Edits to a minibinder against a putative restriction endonuclease domain-containing protein

The target was a putative restriction endonuclease domain-containing protein from an Acidobacteriota bacterium.

Target sequence: MAKDGSRAETERQATMHTGPLGSTIHVLHADPQTVVALASIDWNRSFRRVYLDPVRGLITLMAPSRLHEELARTLDHVVDVAASALTGAVKGLLAARLREPTAPPGTGMEPDCAFYVGEKARAYRAALAEGKEAADAFFDANAPDLVVEVEITSADESKIERYADLGVRELWLLQNPDGSGTPRAEFLALRPRTAPRRLASSNVLGGLTPDDVCEAVAGVRLSVTRDERTAAVARIVRRRQRASVRVREADTPYARSG

Starting design, an 82-residue minibinder: MDKDDFIEFLEDLIVEASKAKTLEELIEEINKSLDKAQEKFDEMEEDSDDEEEEEIEEIREDFRDFFVDKVIIRLEELKKKK

The two are predicted to dock like this:
Amino acid sequence: MAKDGSRAETERQATMHTGPLGSTIHVLHADPQTVVALASIDWNRSFRRVYLDPVRGLITLMAPSRLHEELARTLDHVVDVAASALTGAVKGLLAARLREPTAPPGTGMEPDCAFYVGEKARAYRAALAEGKEAADAFFDANAPDLVVEVEITSADESKIERYADLGVRELWLLQNPDGSGTPRAEFLALRPRTAPRRLASSNVLGGLTPDDVCEAVAGVRLSVTRDERTAAVARIVRRRQRASVRVREADTPYARSG
Amino acid sequence: MDKDDFIEFLEDLIVEASKAKTLEELIEEINKSLDKAQEKFDEMEEDSDDEEEEEIEEIREDFRDFFVDKVIIRLEELKKKK
Repeated sequence: MAKDGSRAETERQATMHTGPLGSTIHVLHADPQTVVALASIDWNRSFRRVYLDPVRGLITLMAPSRLHEELARTLDHVVDVAASALTGAVKGLLAARLREPTAPPGTGMEPDCAFYVGEKARAYRAALAEGKEAADAFFDANAPDLVVEVEITSADESKIERYADLGVRELWLLQNPDGSGTPRAEFLALRPRTAPRRLASSNVLGGLTPDDVCEAVAGVRLSVTRDERTAAVARIVRRRQRASVRVREADTPYARSG
Repeated sequence: MDKDDFIEFLEDLIVEASKAKTLEELIEEINKSLDKAQEKFDEMEEDSDDEEEEEIEEIREDFRDFFVDKVIIRLEELKKKK
């Protein structure tokens, strides 16, 4: 253990580092009252992803790289197409700031992507039709079904705990350990105050695997038209749906008995 | 505007905001400074070529770093004043 005694009591409360996709990330630590006060600053004027958590004494400010935004947009499209086909309804929430209804104004966290699917997507559409106030109330009361983070660092474990506490059921983490832009994916089932559990396939998007998602991402990234991007995802979805049909047919002894 | 004038403009915005005497004033001045900085970055980017765009992005990263440091320093000073 090598501590620099020349830095006693003046340890920097703010650090800057580069994420695995090249994003610039500032991490600030401060007491809860300071975090609440700083939440009144319009950080989004300079940073496109912010996380302000007075309970944990943490502010994270990210300026996403071009690669980060490309992957986030790609995953937004992958989920939009896949969720439409697999659940019948999807509403993308982009980087809308998630927080408890009782949290101080301006606090919370902005995911790379967030979604309502199925029943929640249809309910959110109904709230939107009623107007902004109803939609905001719905959003404040209902966590996304799925959140996606495309750039994870070792400092991000507090985000995972926070999403679980907010009621997000499933989190997709893209990992890019060599900085190449070819991600690996990990799916986590989340419950409040419970350690996350790794999933072999998505509960929210019926049977999609991390490998399916990475393959869809690769296909979308090579696509230059809307039709191509949609087809790349649709191919993966159809393959998964066919695998489900074959399992049911294999379990049914109908072919020999008549 | 040349590169040095641009950098000085950005630094002056943060210095002026950091002169705030209350937390409320600090927040207000910071928000005004962020608006002005974004407007200036937009102006610089409109006429830039690829090489100039890279230089502007480097300045933007330095501005973000300087801005965060100055905000923290000033906030700590204001907390000491009670």

Every structure and effect reported here came from computational prediction, not measurement.

1. With L34D/E76T, predicted binding was essentially unaffected. In the binder's second helix, Asp34 lay against the target's Arg45 as leucine had. In the third helix, Thr76 hydrogen-bonded to the target's Gln13, which glutamate had only grazed. Binder Gln38 and Phe67 also gained contacts, while Asp69 lost its salt bridge to the target's Arg12. Gains and losses may have cancelled, and the starting design remained the running best.

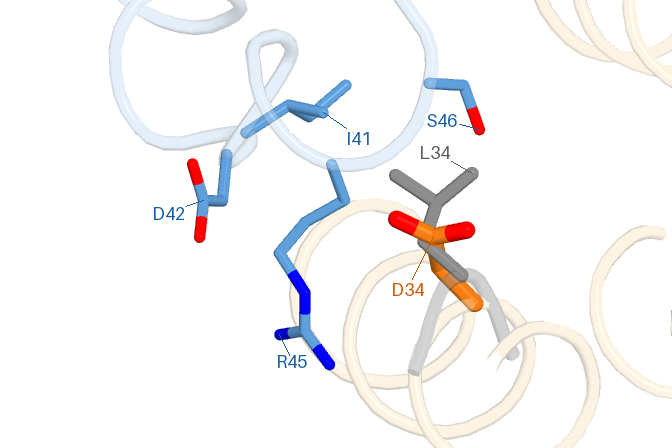
L34D beside target Ile41, Asp42, Arg45 and Ser46, with the old side chain gray, the new one orange and the target's residues blue. Each close-up shows one of several predicted models, with close polar atoms joined by dashes; the description keeps to bonds found in a majority of the models.

2. The R64M variant was predicted to bind worse and was dropped. Arg64, in the third helix, had hydrogen-bonded to the backbone of the target's Ser46 and rested against its Phe47 and Ala63. Methionine is long and flexible but cannot donate that bond, a plausible cause, although the variant could not be placed reliably on the target.

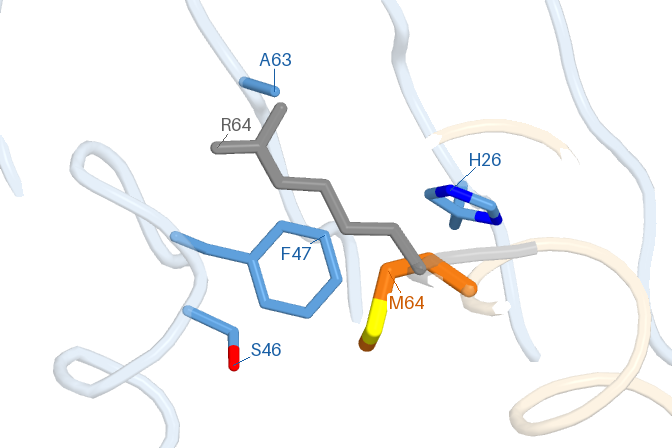
R64M with target His26, Ser46, Phe47 and Ala63.

3. R64F also weakened the binder's predicted binding. An aromatic ring might in principle pack against the target's Phe47, but it offers no donor for the Ser46 backbone. With no dependable model of the complex, the explanation remained tentative.

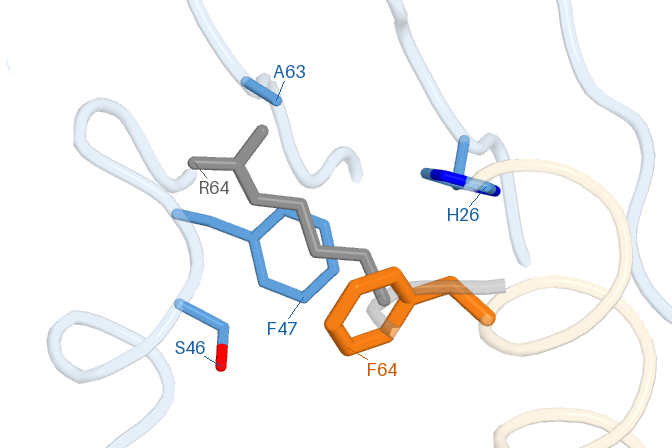
R64F with target His26, Ser46, Phe47 and Ala63.

4. I27F/F67Y appeared to hurt predicted binding. Ile27, in the second helix, had sat against Ala37 and Ile41 on the target, whereas Phe67, in the third, had no consistent contact. A ring at position 27 may have been too bulky, but the variant's placement was uncertain and the edits could not be separated.

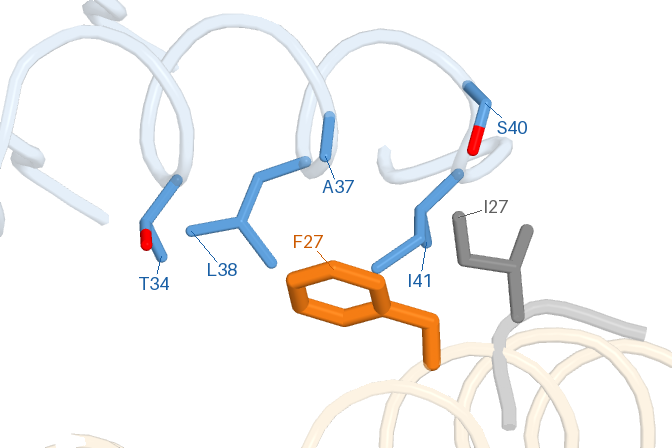
I27F with target Thr34, Ala37, Leu38, Ser40 and Ile41.

5. Of the running best and the R64Q variant, neither was predicted to bind appreciably better, and the edit was not kept. Glutamine preserved the hydrogen bond to the target's Ser46 backbone and the packing on Phe47, although the Ala63 contact and binder Asp69's salt bridge disappeared. This suggested that a donor able to reach the backbone mattered more at position 64 than positive charge.

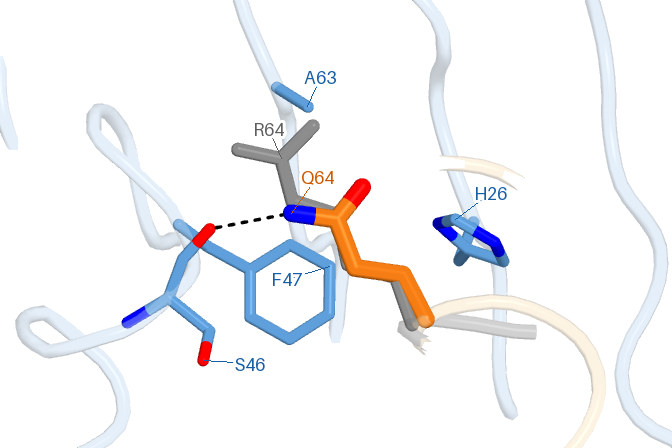
R64Q with target His26, Ser46, Phe47 and Ala63.

6. Given D69W/E76N, the variant was expected to roughly equal the running best, which was retained. Trp69 exchanged the salt bridge with the target's Arg12 for packing against Thr10, and Asn76 hydrogen-bonded to the target's Thr10 and Gln13. Once again, new polar contacts from position 76 came with the loss of that bridge and brought no net benefit.

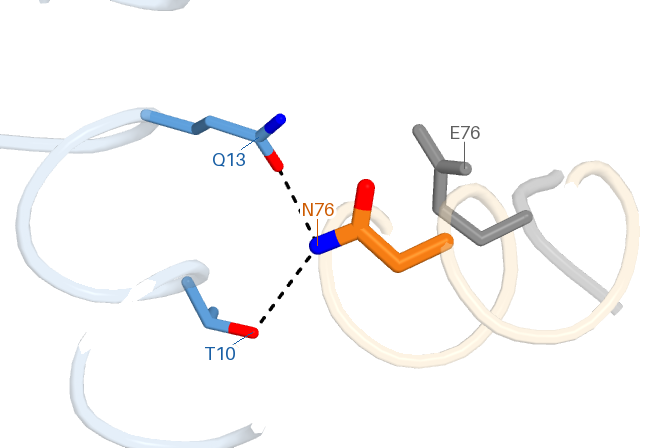
E76N with target Thr10 and Gln13.

7. With Q38Y/D69Q, predicted binding improved greatly, and the variant became the running best. In the second helix, Gln38 had only brushed the target's Arg45. Tyrosine packed against both Arg45 and Ser46 and hydrogen-bonded to the latter, as suits a broad ring with a polar tip. Gln69 gave up the Arg12 salt bridge and made no lasting contact, while binder Asp65 came to rest on the target's Met16. The tyrosine offered the more visible explanation, but neither edit was tested alone.

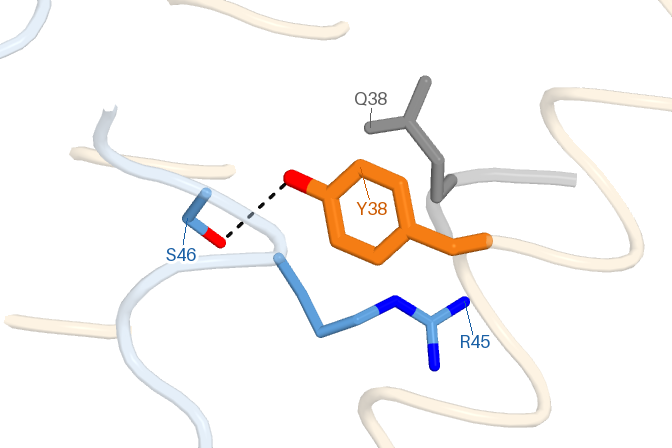
Q38Y with target Arg45 and Ser46.

8. The I30L/D65S variant showed no real predicted gain or loss and was set aside. Ile30, in the second helix, had packed on the target's Ile41, and Asp65, in the third, had lain against Met16 and hydrogen-bonded to His26, both on target strands. Leucine and serine kept only faint contact with these partners, so those interactions seemed dispensable in this design.

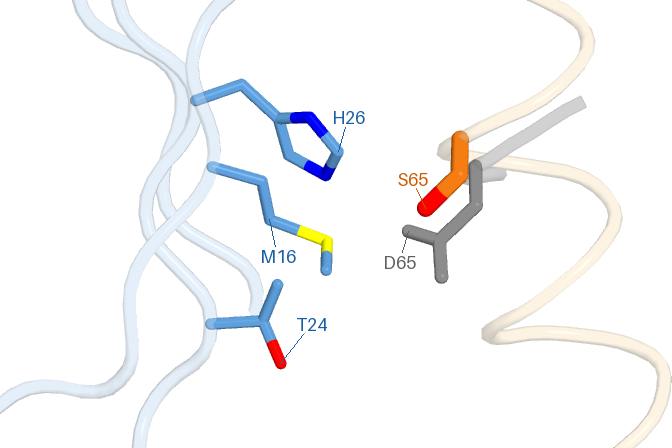
D65S with target Met16, Thr24 and His26.

9. E39W improved the binder's predicted binding and was carried forward. Glu39, in the second helix, had made no persistent contact, and tryptophan only grazed the target's Arg45, too little to explain the gain. The binder shifted, however, bringing its Ile30 and Leu34 onto the target's Trp43. In exchange, binder Leu23 left the target's Ala37, and Ile27 and Asn31 left its Ser40. The benefit was probably indirect, arising from hydrophobic packing against Trp43.

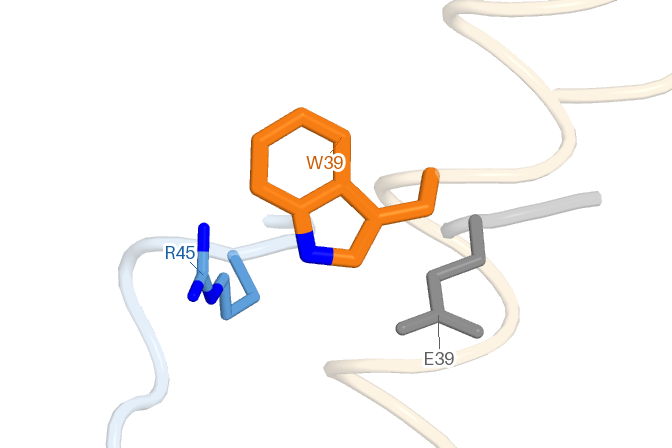
E39W with target Arg45.

10. L75Y appeared to hurt predicted binding severely and was discarded. Leu75, in the third helix, had lightly touched the target's Leu28 and Leu38. Tyrosine instead packed on and hydrogen-bonded to the target's Thr34, and binder Glu61 gained a bond to Thr24. Yet the binder moved, separating its Leu23 from Thr34 and its Ile30 from Trp43. The added hydrogen bonds apparently did not compensate for the lost packing.

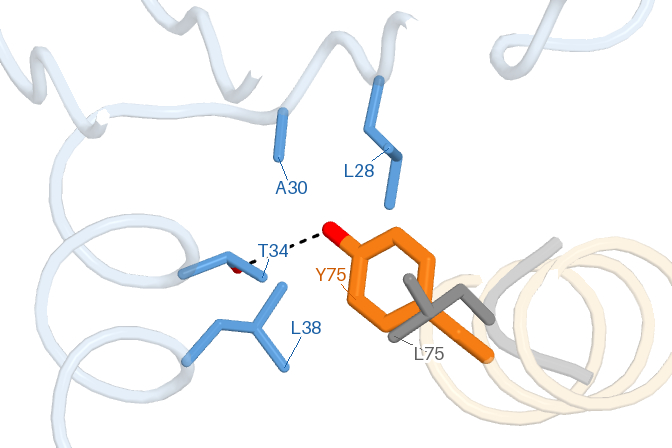
L75Y with target Leu28, Ala30, Thr34 and Leu38.

11. Of the running best and the Y38L/D65P variant, the running best was predicted to bind far better. Leucine at 38 scarcely reached the target's Arg45, on which tyrosine had packed. Pro65 lay against the target's His26 and Leu61 but lost the His26 hydrogen bond, and proline can also distort a helix. The binder shifted and, despite new contacts from Ile27 and Leu34, lost the Leu23 contact with target Thr34, the Ile27 contact with Ala37 and the Arg64 bond to Ser46. Either edit could have been responsible.

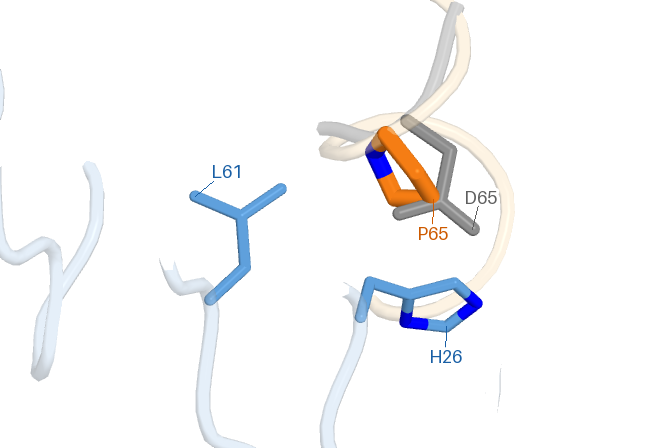
D65P with target His26 and Leu61, the old binder laid onto the new pose.

12. Given N31V/L75F, the variant was expected to fall far short of the running best. Asn31, in the second helix, had packed on the target's Ile41 and hydrogen-bonded to the Asp42 backbone, a bond valine's side chain cannot make. Phenylalanine again placed a ring where Leu75 had skirted the target's leucines. Both were plausible liabilities, but no trustworthy arrangement emerged to distinguish them.

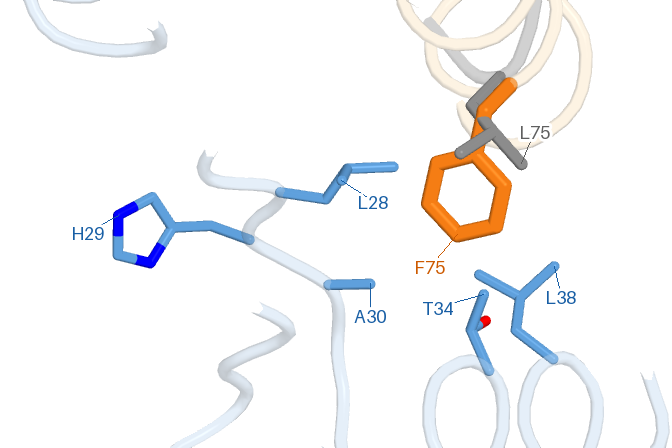
L75F with target Leu28, His29, Ala30, Thr34 and Leu38, the variant laid onto the earlier design's pose.

13. With I27L, predicted binding suffered greatly, and the edit was not kept. Leucine retained isoleucine's contacts with the target's Ala37 and Ile41 and even added Leu38, but the binder shifted and its Leu23 left the target's Thr34. The contacts explained the size of the loss poorly. Since the two side chains are isomers, this helical patch of the target may favor isoleucine's branching close to the backbone.

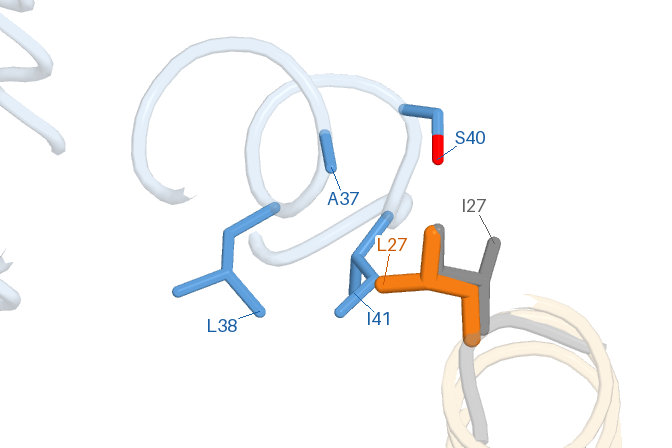
I27L with target Ala37, Leu38, Ser40 and Ile41, the old binder laid onto the new pose.

14. The R64L variant was predicted to bind far worse and was dropped. Leucine packed on the target's Ser46 and Phe47 but could not supply the backbone hydrogen bond. As the binder moved, its Leu23 slid from target Thr34 to Ala37 and its Ile30 left Trp43. New contacts, including a salt bridge from binder Lys79 to target Asp31, did not make up the difference. Packing alone seemed insufficient at position 64.

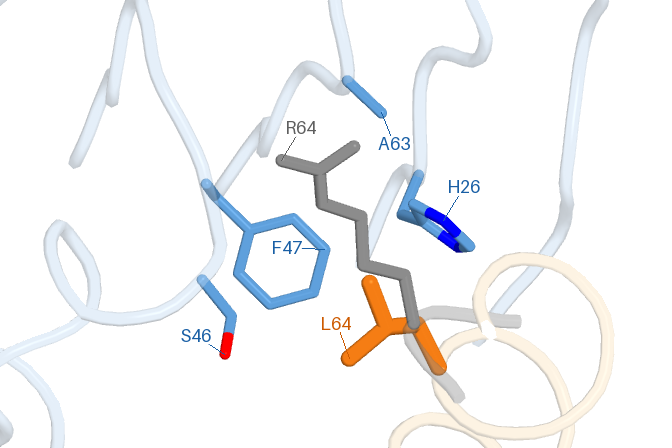
R64L with target His26, Ser46, Phe47 and Ala63.

15. L75N greatly weakened the binder's predicted binding. Asparagine left the target's Leu28 and Leu38 and only just reached Thr34. The binder slipped toward its earlier position, regaining contacts with the target's Ala37 and Ser40 while Ile30 and Leu34 both lost Trp43. With a larger aromatic and a small polar residue each disfavored, Leu75 appeared to help seat the binder despite its light contact.

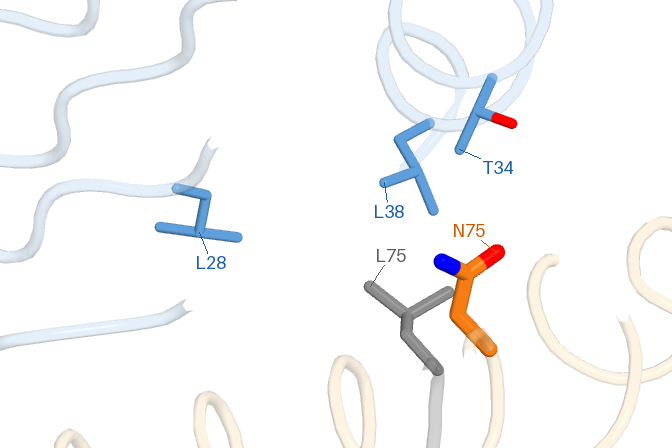
L75N with target Leu28, Thr34 and Leu38.

16. L23M/W39Y appeared to hurt predicted binding and was not adopted. In the second helix, Met23 lay on the target's Ala37 where leucine had met Thr34, and Tyr39 lacked even tryptophan's slight contact with Arg45. The binder again lost its packing on Trp43 and returned toward Ser40, bringing its Asp35 near the target's similarly charged Asp42. This fitted the proposed indirect role of Trp39, although methionine could equally have caused the shift.

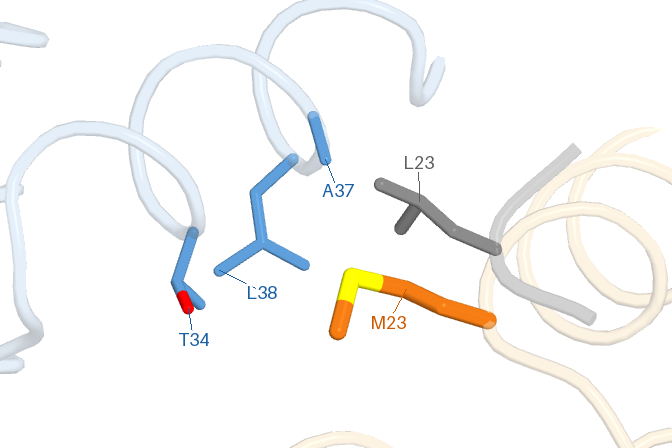
L23M with target Thr34, Ala37 and Leu38.

17. Of the running best and the R64S variant, the former was predicted to bind far better. Serine still touched the target's Phe47 but lost Ala63 and the hydrogen bond to the Ser46 backbone. Its hydroxyl can donate such a bond, so the short side chain probably lacked the reach of arginine and glutamine.

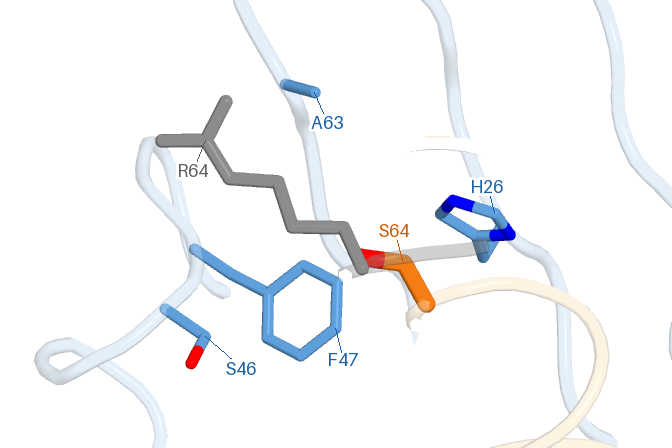
R64S with target His26, Ser46, Phe47 and Ala63.

18. Given I72Q, the variant was expected to surpass the running best, and it was kept. Ile72, in the third helix, had packed on the target's Thr15 and Leu28. Glutamine retained Leu28, extended to the loop residues Arg12, Gln13 and Ala14, and lay against His29, hydrogen-bonding to its backbone. The binder shifted so that its Val71, Leu75 and Glu76 packed on the target's Leu28, Leu38 and Arg12, respectively. An amide on a flexible stem seemed well suited to a site combining a nonpolar side chain with accessible strand backbone.

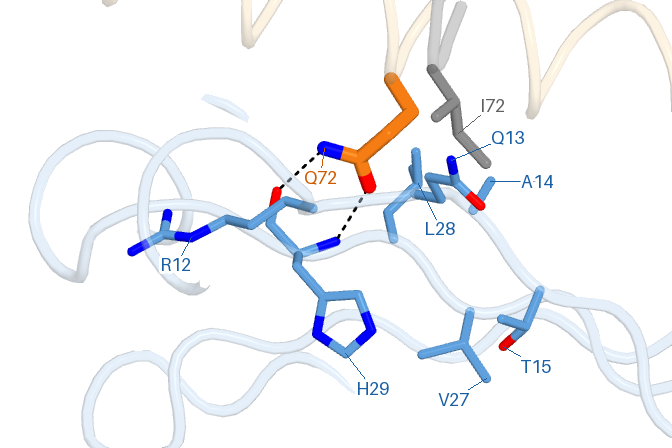
I72Q with target Arg12, Gln13, Ala14, Thr15, Val27, Leu28 and His29.

The best design overall carried Q38Y/E39W/D69Q/I72Q. It was predicted to bind far better than the starting design, and its interface was modelled with confidence.

Final sequence: MDKDDFIEFLEDLIVEASKAKTLEELIEEINKSLDKAYWKFDEMEEDSDDEEEEEIEEIREDFRDFFVQKVQIRLEELKKKK

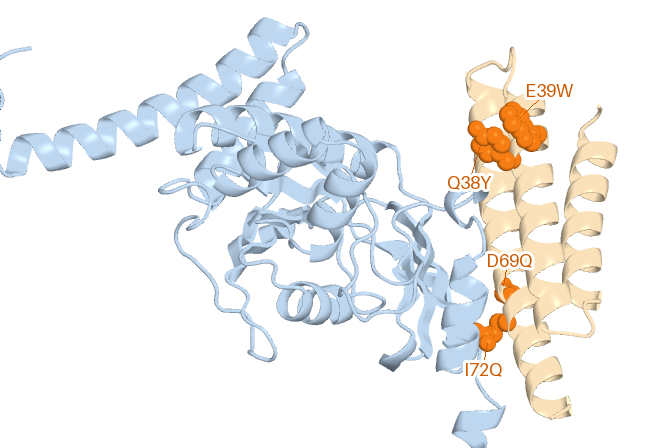
The final complex, with the target pale blue, the binder pale orange and the side chains that differ from the start as orange spheres.

For this target, the predictions favored two binder helices combining aliphatic packing with hydrogen bonds to the target's backbone. On the second helix, they favored Leu23 against the target's Thr34, Ile27 against Ala37 and Ile41, and Ile30 and Leu34 against Trp43. Binder Asn31 bonded to the target's Asp42 backbone, while Asp35 and Tyr38 met Arg45, although none of these three was tested alone. Trp39 appeared to help through the binder's placement.

On the third helix, position 64 called for a long donor, arginine or glutamine, to reach the target's Ser46 backbone, and position 72 favored glutamine bonded to the His29 backbone. Binder Val68, Val71 and Leu75 covered the target's His26, Leu28, Leu38 and Phe47. The salt bridge from position 69 appeared dispensable, and positions 65 and 76 tolerated some substitution within paired edits.

The predictions argued against nonpolar or short side chains at binder position 64, leucine at 27, and tyrosine or asparagine at 75. Rings at 27 and proline at 65 were suspect, though tried only alongside other edits. New hydrogen bonds or salt bridges did not pay off when the binder also lost its packing on the target's Thr34 and Trp43.